The target is a CNH domain-containing protein from Spiruromorpha.

Target sequence: MYIYIYVCAYVYICIYGKNKRGYDLLMCRSFEKKAVSELCCIARHDILLCLTDSQLAVHDLSEPFALKALIADVRPIYAFCATVSEADGLLYVAVSARKKIFLYKWLVDEFARIHFDMTNSFFPDNVHYMTWCGPIISVAVQNEYYYMAAFPLKEDAVSVKKLFDIGSKTECPVIVGLPDRKLIGYCRDNFLFFQEYYGAVNPLSEVKFSDAVLNIGLLFTH

Starting minibinder sequence: SSIEEILKILQKIAEFLKSDNPASKEEIFHVLFKILQRFPKKGFSIEEMHELFKKVISMIEKL

In silico complex, binder last:
Amino acid sequence: MYIYIYVCAYVYICIYGKNKRGYDLLMCRSFEKKAVSELCCIARHDILLCLTDSQLAVHDLSEPFALKALIADVRPIYAFCATVSEADGLLYVAVSARKKIFLYKWLVDEFARIHFDMTNSFFPDNVHYMTWCGPIISVAVQNEYYYMAAFPLKEDAVSVKKLFDIGSKTECPVIVGLPDRKLIGYCRDNFLFFQEYYGAVNPLSEVKFSDAVLNIGLLFTH
Amino acid sequence: SSIEEILKILQKIAEFLKSDNPASKEEIFHVLFKILQRFPKKGFSIEEMHELFKKVISMIEKL
Repeated sequence: MYIYIYVCAYVYICIYGKNKRGYDLLMCRSFEKKAVSELCCIARHDILLCLTDSQLAVHDLSEPFALKALIADVRPIYAFCATVSEADGLLYVAVSARKKIFLYKWLVDEFARIHFDMTNSFFPDNVHYMTWCGPIISVAVQNEYYYMAAFPLKEDAVSVKKLFDIGSKTECPVIVGLPDRKLIGYCRDNFLFFQEYYGAVNPLSEVKFSDAVLNIGLLFTH
Repeated sequence: SSIEEILKILQKIAEFLKSDNPASKEEIFHVLFKILQRFPKKGFSIEEMHELFKKVISMIEKL
């Protein structure tokens, strides 16, 4: 079984499949005048999610990577995240637009929009970075981390809760999930730390970046 | 080099993830590559990106 690794580099997308013995280059394509902002491989459903030109598209995850569908009722989309629910095996996709999040469920060849009432819970700006971890969607906006409960799906309005500031030293927010351990990792100032869902900081989850260059982004920029 | 400094940071994160309640290699792989994907790769050639990915994979296999 492959674990998919991908890179978006301005005009190139490369997808690698990692297996027990190494990796295979599965695709490397140039997108001449439309940069891919983000992509996500969903192996269980044989699809590739691709955010290009502020629109989210679904492609087959095999040659020739044919277009299957689009999210058409919301644009511009600034970011997305996706999860395969362990409860039902279905693909769920969240997109950010209009300072809030819209939810979709993937049904064979199309997206079905899920009622996800955020009428009274807007983010202070458009979300450009978001991660889905277990029942939680977490985002970074205006030097702050926020979260919201995405599961279980409710008819009631969903509130967005502020967590904490990203910090003055961090130019590149990081949100990573360890769903099997029910932890979410955040980068704040020079520290990557992990905390429980909804929760108190877990001291055993803290990683201190002291004495090392902790802004990996500075190493990638000129 | 920038690649070597990035690898040092990723190694520290990987060792943390192994320490007390060890994450699987698959979980470590997911975390490290999500961190890497967060950053724009403006200053890296495609060949440098392949080198970086191979080195990260090799590092994880040795854990």

All structures and changes in binding described here are computational predictions, unconfirmed by measurement.

## Step 1: E5Q and F53L

With E5Q and F53L in the binder, predicted association seems to hold. Position 5, on helix 1, gives up only a marginal contact with target L219. On helix 3, L53 keeps target Y16 and exchanges V7 for Y6, suggesting that a smaller hydrophobic residue can serve here. The starting design remains the parent sequence, on which further substitutions are made.

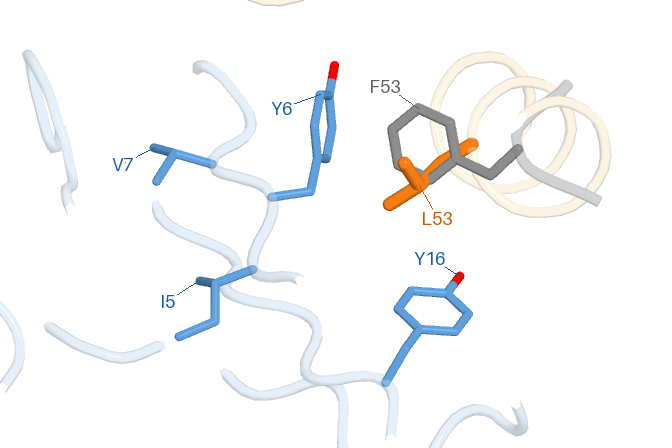
F53L beside target Y6, V7 and Y16, with the old side chain gray, the new one orange and target residues blue. Only one of the repeated predictions is pictured each time, with dashes for its possible hydrogen bonds; the text counts only contacts that most of the models share.

## Step 2: I13K and H30F

Modelled binding with I13K and H30F is probably far looser than in the parent sequence, and both are discarded. Binder I13 rests against target L192 and F209, whereas H30 only grazes G177. The variant cannot be placed reliably, but burying a charge in that hydrophobic patch is a plausible cost.

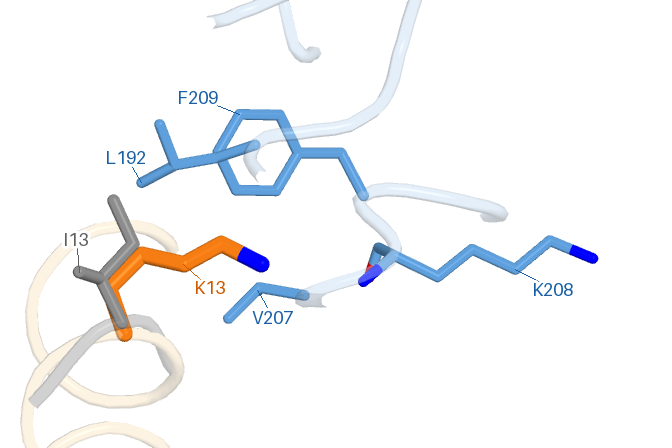
I13K, overlaid on the parent pose, near target L192 and F209.

## Step 3: I13V and R38I

Consider I13V and R38I. Predicted affinity is lowered, so the parent sequence stays. The shorter V13 contacts target L214 instead of L192 and F209. On helix 2, I38 keeps target C172 and reaches F220, but loses Y129 and arginine's hydrogen bond to the P173 backbone. Either set of losses could be responsible.

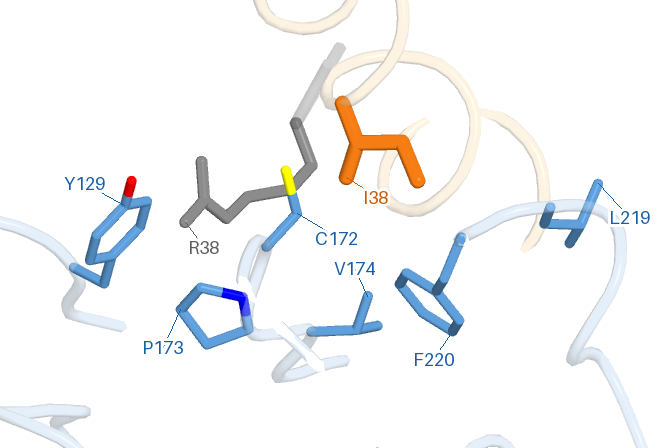
R38I among target Y129, C172, P173 and F220.

## Step 4: L17M and E27K

With L17M and E27K, computed association seems to deteriorate, and neither is kept. Binder L17 lies against target F194, and E27 against L178 and the similarly charged D180. Reversing that charge might seem helpful, but without a dependable model of the complex, the contacts cannot explain the decline.

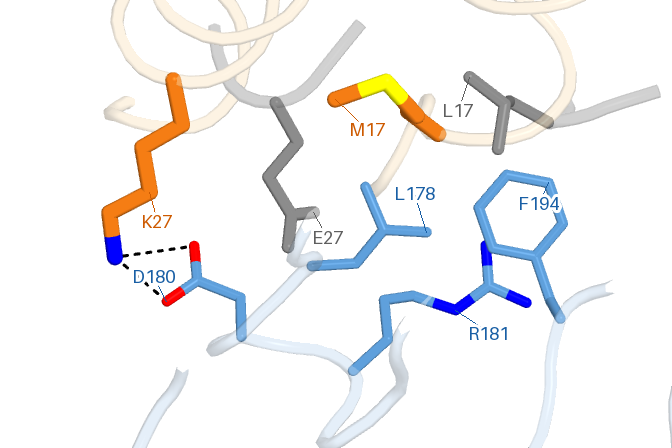
E27K and L17M with target L178, D180, R181 and F194.

## Step 5: F16V and L17Y

The pair F16V and L17Y is expected to bind more loosely and is set aside. Binder F16 covers target F194, S205 and V207, with L17 also meeting F194. The variant's placement is uncertain; valine may leave this surface uncovered, or tyrosine may crowd it.

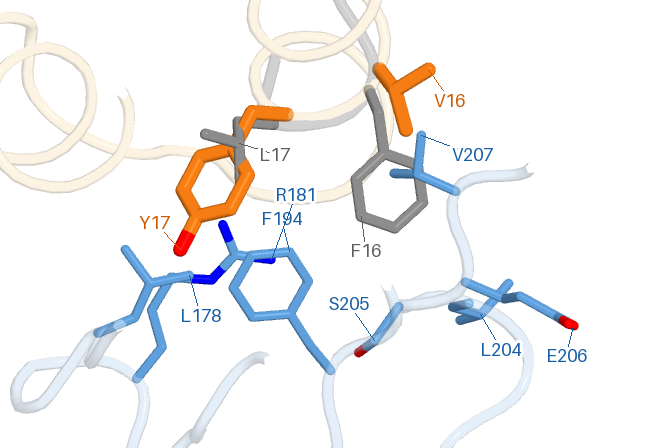
F16V and L17Y, overlaid on the parent pose, near target F194, S205 and V207.

## Step 6: I35W and Q37V

Consider I35W and Q37V. Predicted affinity falls sharply, and the parent sequence stands. Binder I35 lies just within reach of target V174, V176 and L192, while Q37 meets Y6. Tryptophan may be too large for the available space, although no reliable arrangement emerges to support this inference.

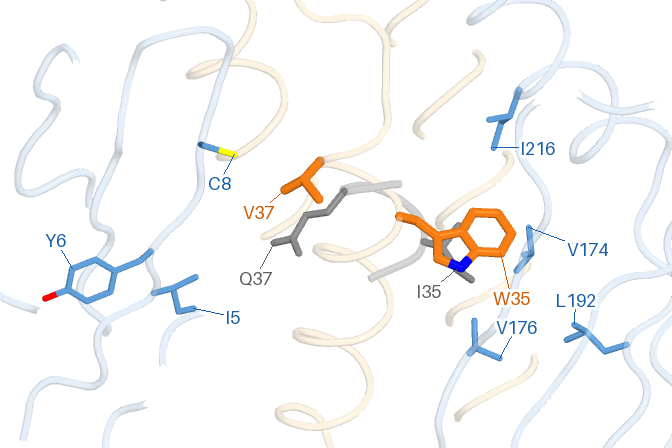
I35W and Q37V with target Y6, V174, V176 and L192.

## Step 7: I35K and Q37I

With I35K and Q37I, modelled association appears to weaken, and both are dropped. K35 reaches target Y129 and hydrogen bonds to the P173 backbone, while I37 leaves target Y6 for C8, S37, E38 and L39. The binder shifts, however, losing L17's packing against target F194, E27's against L178, and N21's backbone hydrogen bond to R181. These losses may outweigh the gains.

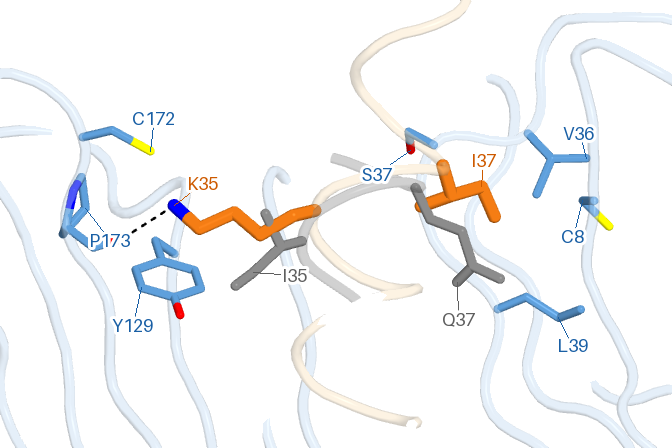
Q37I and I35K near target C8, L39, Y129 and P173, with the parent binder overlaid on the new pose.

## Step 8: R38I and K41I

Predicted binding with R38I and K41I is probably looser, leaving the parent sequence unchanged. Loop position 41 loses only a faint contact with target F220. I38 sits against target C172 and V174, again without Y129 or the P173 hydrogen bond. This recurrence suggests that arginine matters, although neither step isolates it.

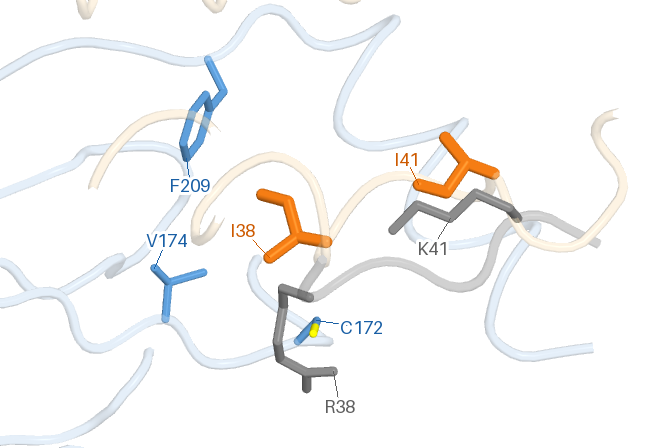
R38I and K41I near target C172, V174 and F209, with the parent binder overlaid on the new pose.

## Step 9: I9F and D20V

Consider I9F and D20V, both on helix 1. Computed affinity is lowered, and neither is retained. Binder I9 fits against target V213 and I216, whereas D20 merely brushes L204. A rigid ring may fit that aliphatic surface poorly, but the variant's contacts are too uncertain to tell.

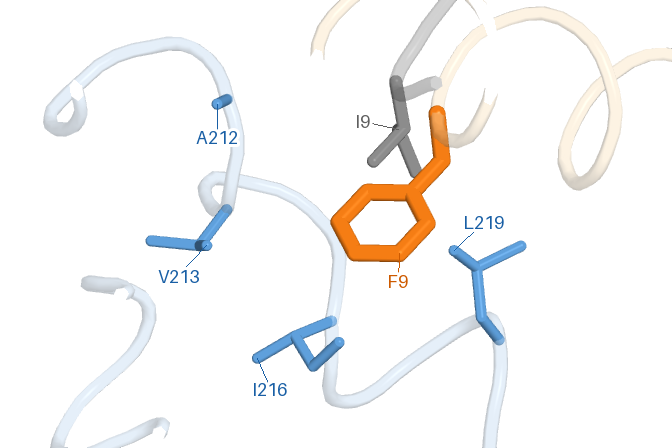
I9F beside target V213, I216 and L219.

## Step 10: H30N and Q37N

With H30N and Q37N, predicted association seems to improve, and the variant becomes the parent sequence. N30 gives up histidine's glancing contact with target G177. N37 presents the same amide group on a shorter side chain and still meets target Y6. These small contact differences do not explain the gain.

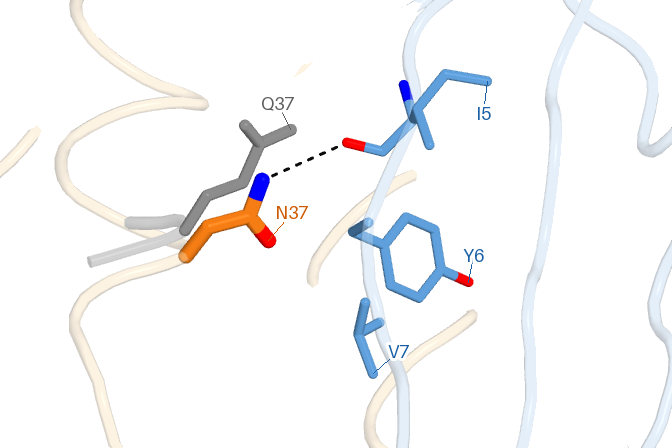
Q37N beside target I5, Y6 and V7.

## Step 11: L17F and E27D

The variant carrying L17F and E27D is predicted to bind more loosely and is not adopted. F17 meets the same target residues as leucine, L178 and F194. D27 keeps a hydrogen bond to the backbone of target D180, along with the nearby like charge. Elsewhere, binder I6 loses target L219 and binder R38 loses C172, so the cost may be indirect.

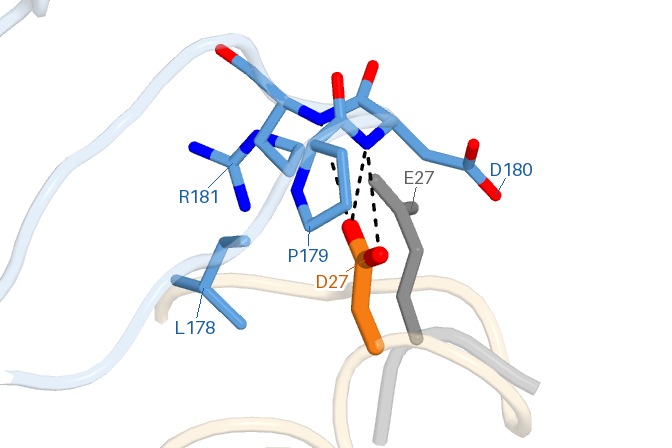
E27D beside target L178, D180 and R181.

## Step 12: N21L and F29L

Consider N21L and F29L. Predicted affinity is raised, and both enter the parent sequence. Position 21 trades its backbone hydrogen bond to target R181 for light contact with L178 and L183. L29 keeps target Y23 and adds I5. The binder also shifts, bringing its M49 against target A9. Better hydrophobic fit may be responsible, though neither substitution can be credited alone.

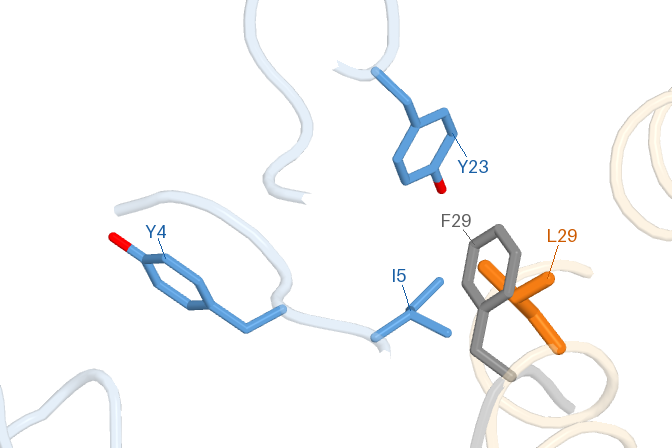
F29L with target Y4, I5 and Y23.

## Step 13: F16L and K41R

With F16L and K41R, computed association seems to deteriorate, and both are rejected. L16 leaves target F194, L204 and S205, only skimming F209 and D211. R41 loses lysine's contacts with target V7 and A9 and its hydrogen bond to the C8 backbone. The binder moves, and its I13 parts from target L192, suggesting disruption at several sites.

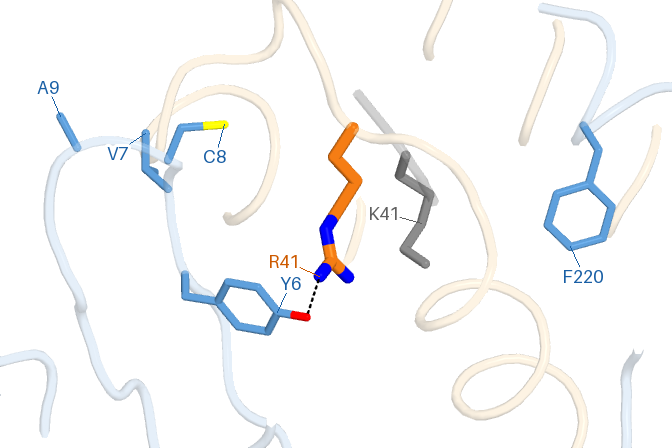
K41R near target V7, C8 and A9.

## Step 14: E26L and E27T

Modelled binding with E26L and E27T is probably looser, so the parent sequence is kept. L26 loses target I3 and scarcely reaches Y23. T27 replaces the repulsion from target D180 with a hydrogen bond, but forfeits glutamate's salt bridge to R181, and the binder shifts. Relieving the like charge apparently does not offset these changes.

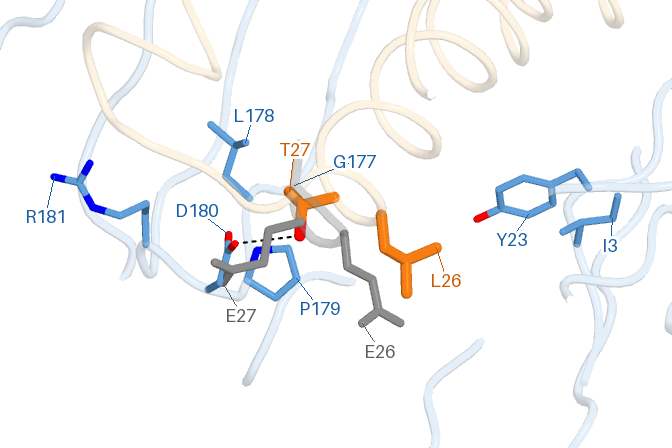
E27T and E26L with target I3, Y23, D180 and R181.

## Step 15: P22G and I57F

Consider P22G and I57F. Computed affinity rises, and both are carried forward. In the loop, G22 preserves the backbone hydrogen bond to target R181, while neighbouring L21 gains one too and settles against target L183 and F194. On helix 3, F57 adds target Y16 to the existing Y23 contact. Glycine's flexibility and the added aromatic packing may each contribute.

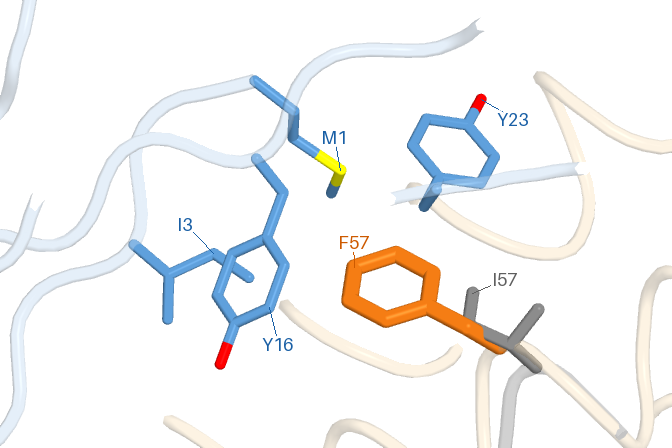
I57F beside target Y16 and Y23.

## Step 16: N37F and R38F

With N37F and R38F, predicted association appears to weaken, and neither is kept. F37 firms up a marginal contact with target Y4. F38 lies against target Y129, P173, V174 and I175, but loses C172 and cannot donate arginine's hydrogen bond to the P173 backbone. As with isoleucine, nonpolar packing may not replace that bond.

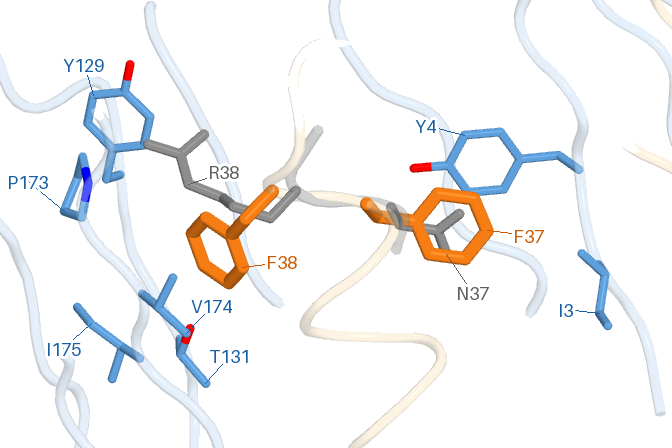
R38F and N37F with target Y4, Y129, P173 and V174.

## The resulting design and the target's preferences

The best design comes from step 15 and combines N21L, P22G, F29L, H30N, Q37N and I57F. It is predicted to bind far better than the starting sequence, with a confidently modelled interface.

Final sequence: SSIEEILKILQKIAEFLKSDLGASKEEILNVLFKILNRFPKKGFSIEEMHELFKKVFSMIEKL

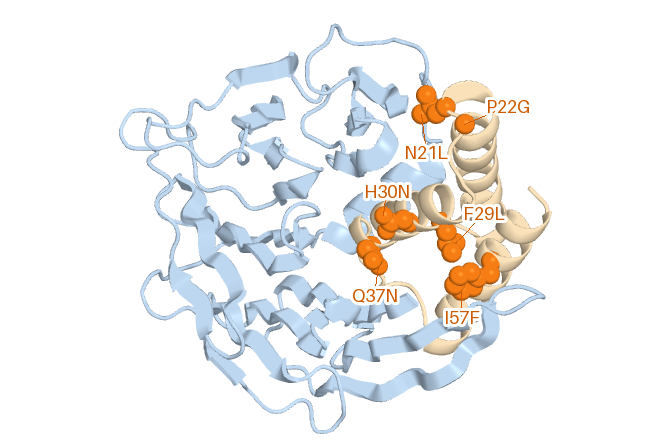
The final complex, with the target pale blue, the binder pale orange and side chains that differ from the start as orange spheres.

Because all substitutions come in pairs, preferences at single positions remain inferences. On binder helix 1, the predictions favor aliphatic I9 and I13 against target F209, and aromatic F16 with L17 and L21 around target F194, followed by a flexible G22 whose backbone bonds to target R181. On helix 2, they favor leucine at 29, small amides at 30 and 37, E27 paired with target R181, and R38 bonded to the target P173 backbone. On helix 3, they favor H50 hydrogen bonded to target Y16, a hydrophobic residue at 53, and an aromatic ring at 57 against target Y16 and Y23.

The predictions disfavor variants that put lysine at binder positions 13 or 35, introduce bulky rings at 9, 17 or 35, shrink I13 or F16, or replace E27 or R38, even when new contacts appear in exchange.